Tuning a nanobody against a DUF2116 family zinc-ribbon protein

The target was a DUF2116 family Zn-ribbon domain-containing protein from Flavobacteriia, possibly just one domain of it. The site lay in the C-terminal half of the sequence, mostly on strands and loops that mix hydrophobic side chains with acidic ones.

Target sequence: MSSICKNCGTVIRGRVDKKYCDDSCRSSYHNNKYGDVTRTMRSTHRLLRRNWKILSHYYNNGATEVSYGLLHSEGFIPEYVTGVIVNESTVKYRCYEYTFEIDNEGCIHIDAGYEGY

Starting nanobody (VHH): QVQLQESGGGLVMTGGSLRLSCAVSGRTDSIKNVAWFRQAPGKEREFVSGMLLIYGVTYSADSVKDRFTISRDKTKNTVYLQMNSLKPEDTAVYYCAAKDWLNTRSINKPEGYSYWGQGTQVTVSS

In silico complex, binder last:
């Protein structure tokens, strides 16, 4: 009695309880099953880390008011944040220990600390 | 681009409820905030309630925050304003507004919003 590989669909020779041809087919099946989610998580983390590095650089060098255009040119994407603080009149975004606002002239105002949670 | 269509206004007794709808169409993927404003006769347009669409975070004027609730149906591209415990001072034309730019300040000011509906009348009688 023979079985069919879950990954490639080939007839498996040998014991009837085998589900895969070999370890390679088993790994490919599981990687395909979860690969899309894993890629999304890695991409999101990369963007969050980039935003963090940019905010950290400007804040720690004392440039706490910086044009959005400049930050965007360095790869800053303000939609990738770890938190949002909102009241009636303003939205404040959080990227780990940094917070930022964008004024009507397109300047980003950077602050630091975990206050406002 | 972006078109906004309000509906659901009408006449209601004090203490009653209404639900306003704002259908958003066109290039909706660029919209960052949707908000409700209102204008009573002889007064300036004032902020009521808004939503930051990417996160579903809501913000409301103090005068209505315990009576009005803003919500969204993503599948219909529609934003709602549920108005409860209505008072005569809530009588106004209600406008839906949307903005597509990144500013995070003055989200309660009409000047920050680029797209406007035609308005829907809400009248609260004694």
């Amino acid at each position: 009695m023979s079985s069919i590989c879950k990954n490639c669909g080939t007839v498996i020779r040998g014991r009837v309880d085998k589900k895969y041809c070999d370890d390679s087919c088993r790994s490919s099946y599981h990687n395909n099953k979860y690969g899309d989610v894993t890629r999304t998580m890695r991409s999101t983390h990369r963007l969050l880390r980039r935003n963090w590095k940019i905010l950290s650089h400007y804040y720690n060098n004392g440039a706490t008011e910086v044009s959005y255009g400049l930050l965007h040119s360095e790869g800053f994407i303000p939609e990738y944040v770890t938190g949002v603080i909102v009241n009636e009149s303003t939205v404040k975004y959080r990227c780990y220990e940094y917070t930022f606002e964008i004024d009507n002239e397109g300047c980003i105002h950077i602050d630091a600390g975990y206050e406002g949670y | 681009q972006v078109q906004l269509q309000e509906s659901g206004g009408g006449l209601v007794m004090t203490g009653g409820s209404l639900r306003l709808s704002c259908a958003v169409s066109g290039r909706t993927d660029s919209i960052k905030n949707v908000a409700w404003f209102r204008q009573a006769p002889g007064k300036e347009r004032e902020f009521v309630s808004g939503m930051l669409l990417i996160y579903g975070v809501t913000y409301s004027a103090d005068s209505v925050k315990d009576r009005f609730t803003i919500s969204r149906d993503k599948t219909k591209n529609t934003v709602y304003l549920q108005m409860n415990s209505l008072k005569p001072e809530d009588t106004a034309v209600y406008y839906c507004a949307a903005k597509d730019w990144l500013n995070t300040r003055s989200i309660n000011k009409p000047e920050g919003y680029s797209y406007w509906g035609q308005g829907t009348q809400v009248t609260v009688s004694s």

Residues are numbered sequentially along each chain, with no antibody scheme. All structures and mutation effects were predicted by computer, and none was measured. Each variant was built on the best design so far, the template, and compared with it.

At the start, the binder's CDR2 lay against target E79, V81, V84, V86 and Y93. Its CDR3 made backbone hydrogen bonds with target S89, V91 and I102. Salt bridges joined binder K32 to target E79 and binder R105 to target E101.

The first variant was Y59F/S106K, and here predicted binding fell. Binder Y59 in CDR2 had rested on target V86, while S106 in CDR3 had paired its backbone with target S89. The variant could not be placed reliably, and either the missing tyrosine hydroxyl or the long, charged lysine could have been responsible.

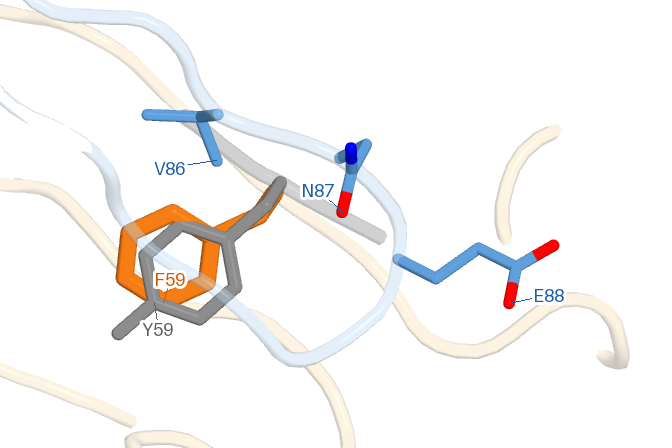
Y59F near target V86, N87 and E88, with the old side chain gray, the new one orange and target residues blue. Only one of the repeated predictions is pictured each time, with dashes for its possible hydrogen bonds; the discussion ignores those that don't recur across predictions.

The N103F variant, in CDR3, was expected to bind on par with the template. The asparagine had hydrogen-bonded to target N104, and the phenylalanine leaned on that residue instead. Binder R105 gained a backbone bond with target I102, but the K32 salt bridge disappeared, among other shifts. Gains and losses may have cancelled, and the template stayed.

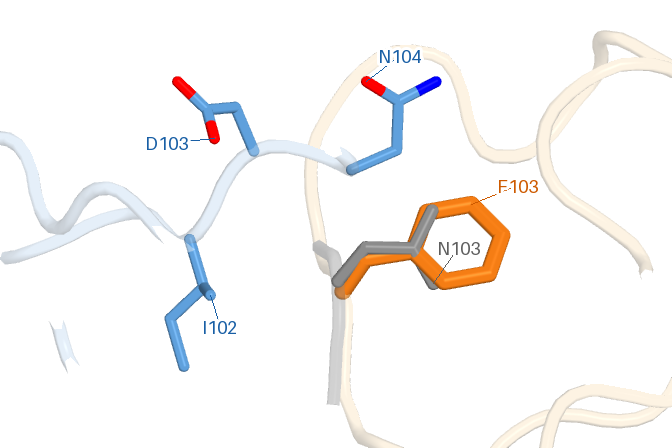
N103F beside target I102, D103 and N104.

Swapping in S106G left a much weaker predicted binder, with no trustworthy bound structure. Glycine can make the same backbone bonds to target S89, so the contacts alone did not explain this. Its flexibility may have loosened CDR3.

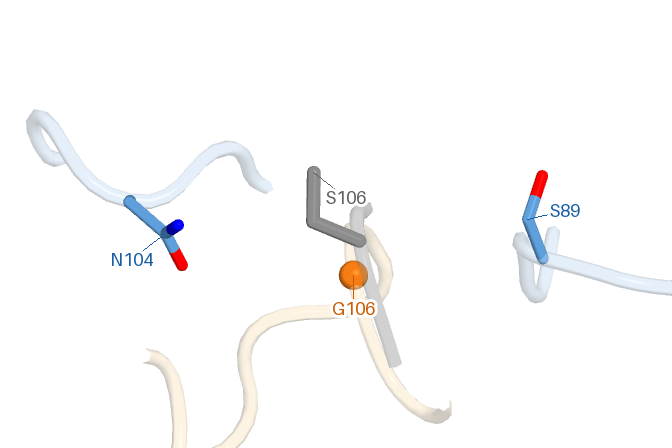
S106G with target S89 and N104.

Our model estimated that T58V, in CDR2, did little to binding. Both side chains only grazed target V86, so trading a hydroxyl for a methyl probably had little to act on. It was not kept.

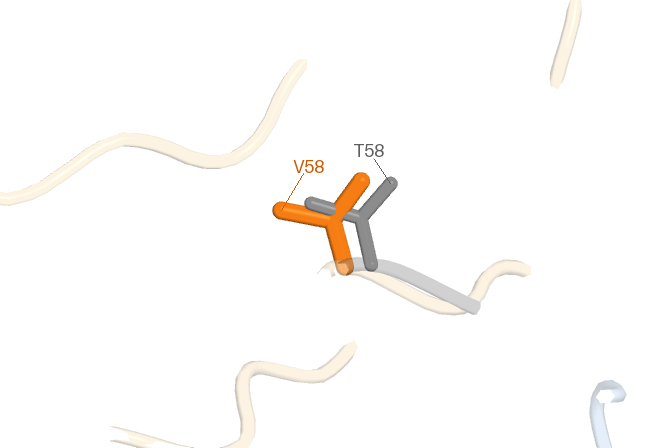
T58V, with no target residue near enough to draw.

With T104V, in CDR3, predicted binding dropped sharply. Binder T104 had sat against target V91, Y93 and I102, bonding to the backbones of V91 and I102 through both its own backbone and its hydroxyl. The valine variant found no convincing fit. Valine is nearly threonine's shape, which pointed to the hydroxyl as the important part.

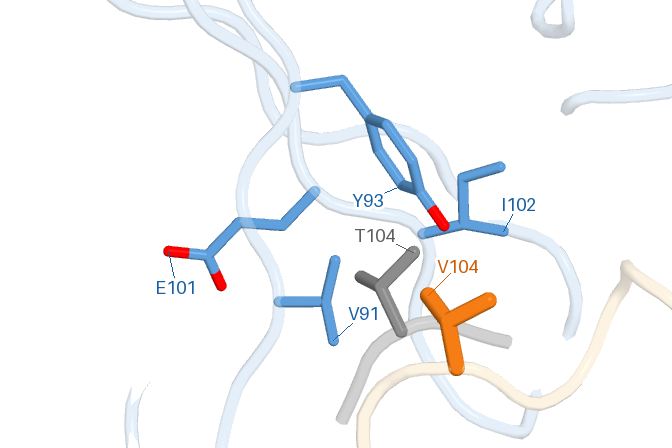
T104V among target V91, Y93, E101 and I102.

The T104S variant was expected to bind more strongly than the template. Serine preserved those hydrogen bonds, and its packing shifted from target Y93 to E101. Binder L102 gained a backbone hydrogen bond to target Y93, and binder L52 moved from Y93 to V91. Dropping the methyl may have let the loop settle closer while retaining the hydroxyl. This became the template.

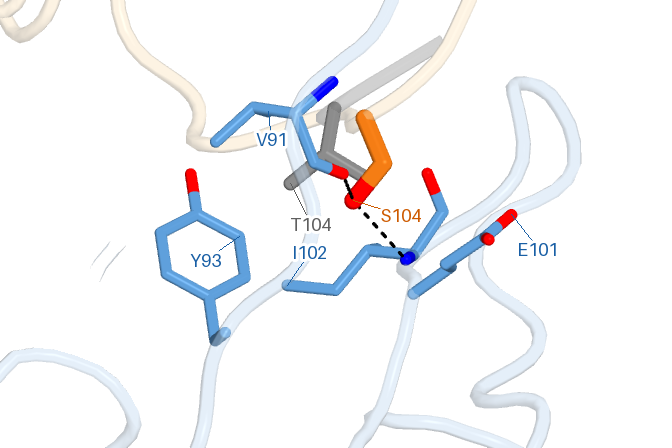
T104S among target V91, Y93, E101 and I102.

Putting in S104I made for a far weaker binder in the prediction, and no dependable complex emerged. Isoleucine removed the hydroxyl and added bulk, presumably a poor match for backbone groups that need a polar partner.

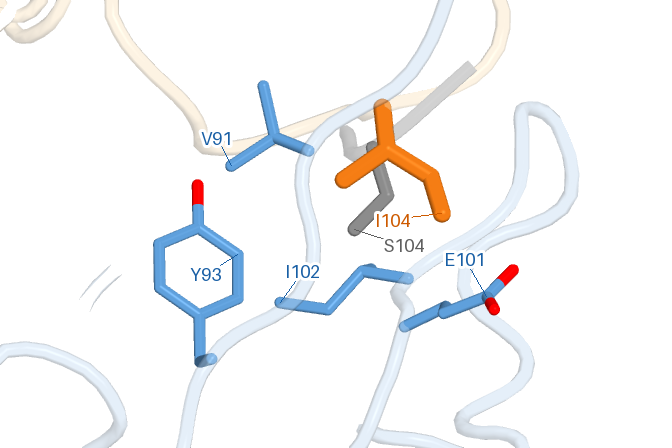
S104I next to target V91, Y93, E101 and I102.

The model estimated that Y59K greatly diminished binding. The tyrosine's contact with target V86 gave way to an uncertain placement of the binder. Although target E88 was nearby, a flexible, charged chain was probably a poor substitute for a ring against valine.

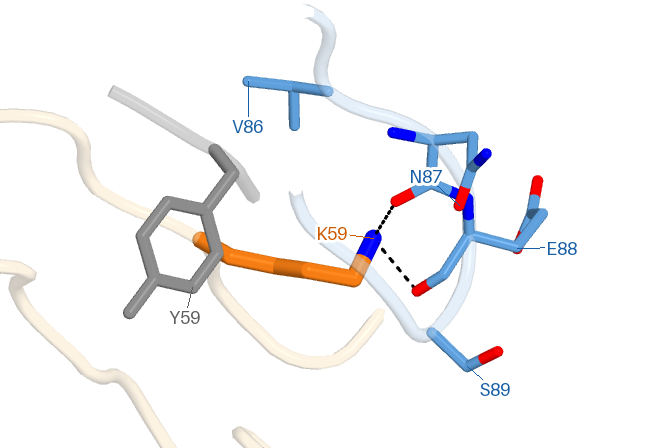
Y59K with target V86, N87, E88 and S89.

V57T, in CDR2, kept predicted binding steady. Threonine lay on target V86 just as the similarly shaped valine had, so this contact seemed to tolerate some polarity. The template was unchanged.

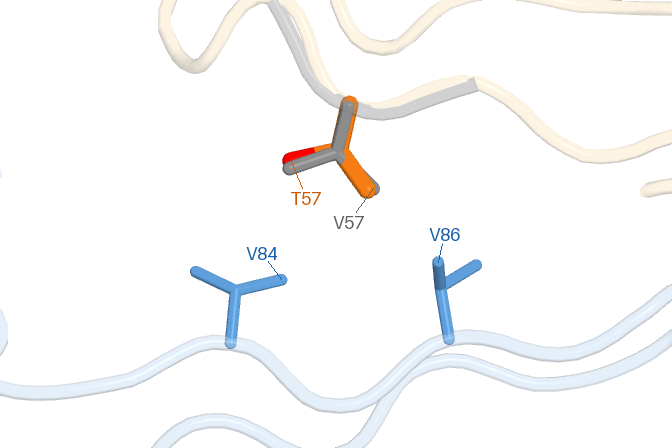
V57T beside target V84 and V86.

The Y55F/L102M variant was predicted to outbind the template. In CDR2, Y55 had by then been hydrogen-bonding to the backbone of target P78. Phenylalanine gave that up, stayed on target V81, V84 and Y93, and also touched E79. In CDR3, methionine retained the leucine's contacts with target P78 and E79 and its backbone bond to Y93, while adding packing against Y93. A plain ring and a flexible nonpolar chain plausibly suited this largely hydrophobic patch, though neither mutation was tried alone. Both were carried forward.

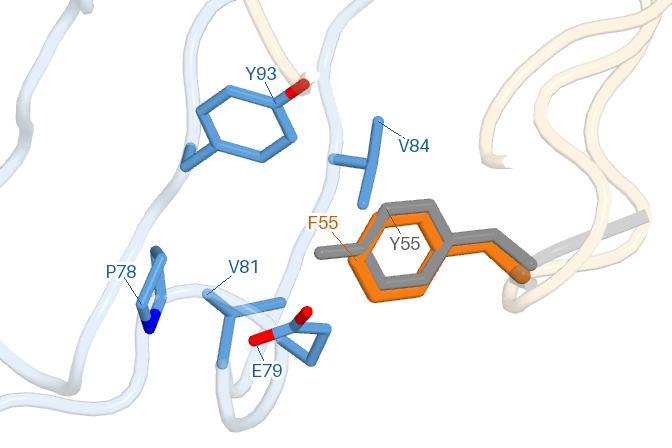
Y55F with target P78, E79, V81, V84 and Y93.

Introducing S104K left the binder far weaker in the calculation, with its position on the target unresolved. Lysine might have reached target E101, but it likely could not fit where serine had bonded to target V91 and I102.

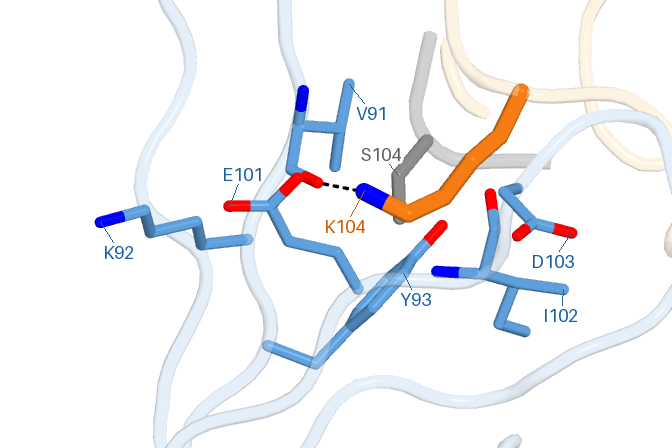
S104K near target V91, K92, Y93, E101, I102 and D103.

Our model estimated that S104E also cut binding heavily, again without a credible complex. Glutamate cannot donate a hydrogen bond as serine does, and it would bring negative charge near target E101 and D103. Since both charges fared badly, size and the lost hydroxyl seemed the simpler explanation.

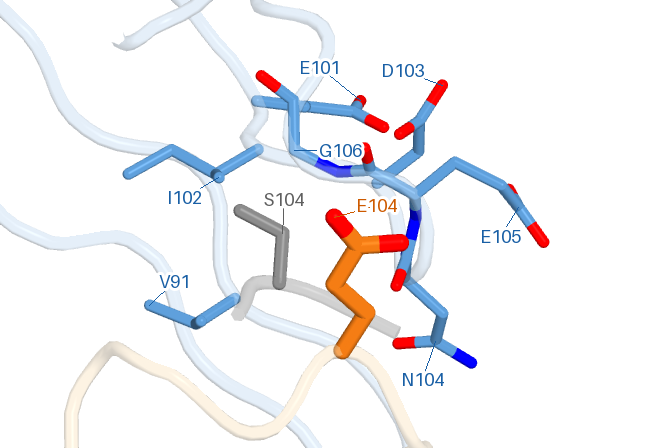
S104E laid onto the earlier design's pose, near target V91, E101, I102 and D103.

Next, I54R in CDR2 raised predicted binding. Isoleucine had only pressed against target E79, whereas arginine did that and also hydrogen-bonded to its backbone. Binder F55 lost its own contact with E79. The new bond probably helped, and positive charge may suit this acidic spot, although R54 formed no salt bridge. It joined the template.

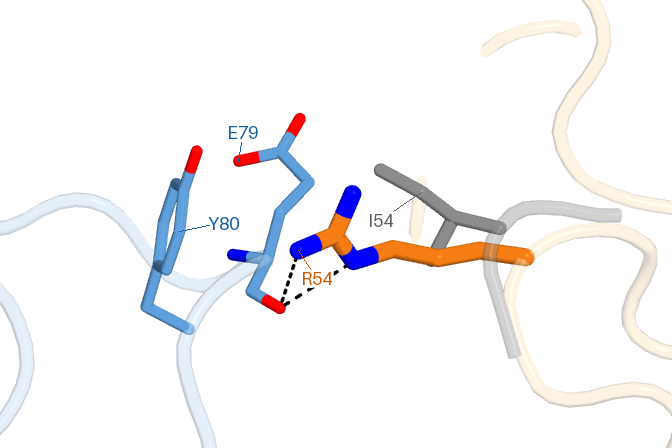
I54R beside target E79 and Y80.

The V57N/S104H variant was expected to bind far more weakly than the template. It replaced both the valine on target V86 and the serine bonded to target V91 and I102, and it could not be docked with any certainty. Earlier variants made the bulky histidine the likelier cause, but the asparagine was never tested separately.

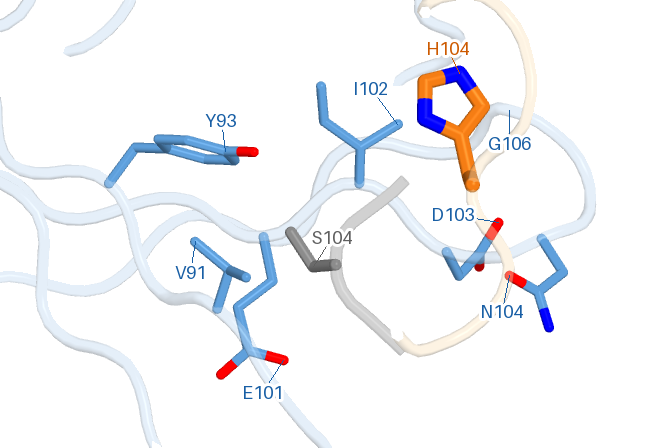
S104H laid onto the earlier design's pose, near target V91, Y93, E101 and I102.

Swapping in N33R, in CDR1, gave a stronger predicted binder. Neither residue touched the target consistently. Elsewhere, binder W101 traded target N104 for Y68, and binder N108 gained a hydrogen bond to the backbone of target E88. The effect may have been indirect, through loop shape or overall charge, but the contacts did not settle it. The mutation was kept.

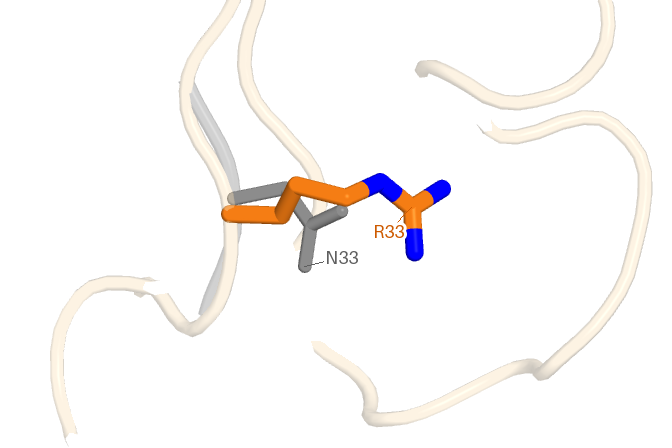
N33R, with no target residue close enough to show.

The model estimated that S104I, retried on this template, again diminished binding severely. Serine's bonds to target V91 and I102 gave way to no reliable arrangement, so the mutations gained since had apparently not made isoleucine any more acceptable.

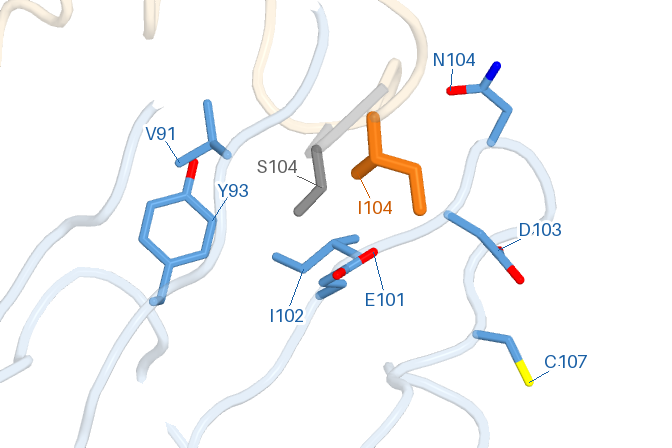
S104I laid onto the earlier design's pose, near target V91, Y93, E101 and I102.

With Y59W, predicted binding held level. Tryptophan covered target V86 as tyrosine had, and binder V57 picked up a contact with target V84. Another aromatic ring seemed to serve here, with no clear benefit from its size, so Y59 stayed.

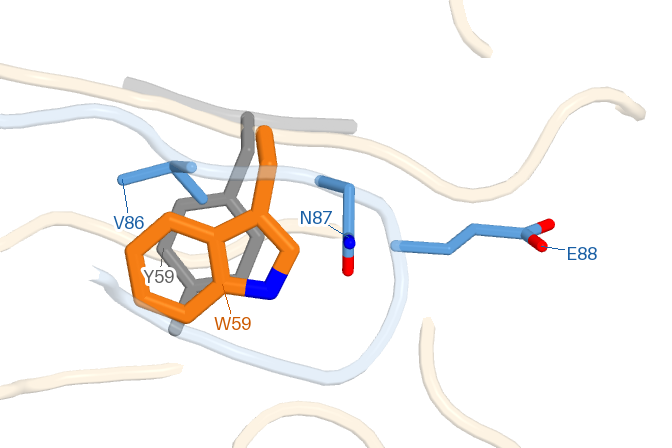
Y59W near target V86, N87 and E88.

The F55L/S104P variant was predicted to bind much more weakly than the template and had no well-defined bound position. Leucine removed the ring lying on target V81, V84 and Y93. Proline lacks both the hydroxyl and the backbone NH available to serine for bonding with target V91 and I102. That could have been enough, but the leucine's share remained unknown.

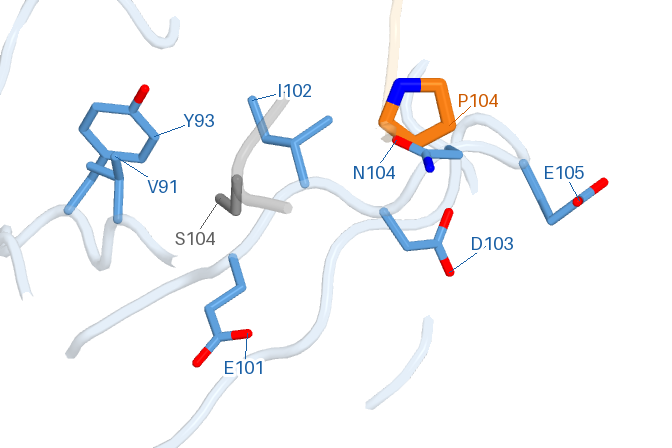
S104P laid onto the earlier design's pose, near target V91, Y93, E101 and I102.

The best design overall carried N33R/I54R/Y55F/L102M/T104S. It had a confidently modelled interface and was predicted to bind far better than the starting nanobody.

Final sequence: QVQLQESGGGLVMTGGSLRLSCAVSGRTDSIKRVAWFRQAPGKEREFVSGMLLRFGVTYSADSVKDRFTISRDKTKNTVYLQMNSLKPEDTAVYYCAAKDWMNSRSINKPEGYSYWGQGTQVTVSS

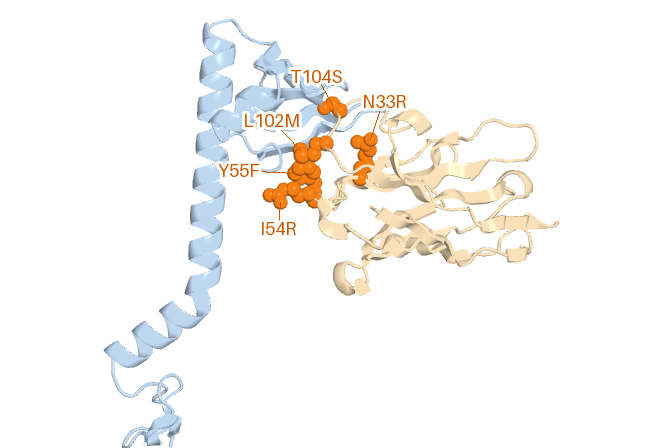
The whole final complex, with the target pale blue, the binder pale orange and side chains that differ from the start as orange spheres.

Overall, the predictions favored a CDR3 hydrogen-bonded along the backbone of target S89, V91 and I102. Binder position 104 called for a small hydroxyl side chain, with serine ahead of threonine, and serine at 106 fared better than glycine. On the hydrophobic patch, the favored combination was binder F55 against target V81, V84 and Y93, with binder M102 also on Y93. Target V86 accepted valine or threonine from binder position 57 and tyrosine or tryptophan from 59. Binder K32 and R105 retained their salt bridges to target E79 and E101, while arginine was preferred at 54, bonding to the E79 backbone, and at 33 for less clear reasons. The substitutions to avoid, by these predictions, were lysine at 59, glycine at 106 and, most consistently, anything bulky, charged or lacking a hydroxyl at 104.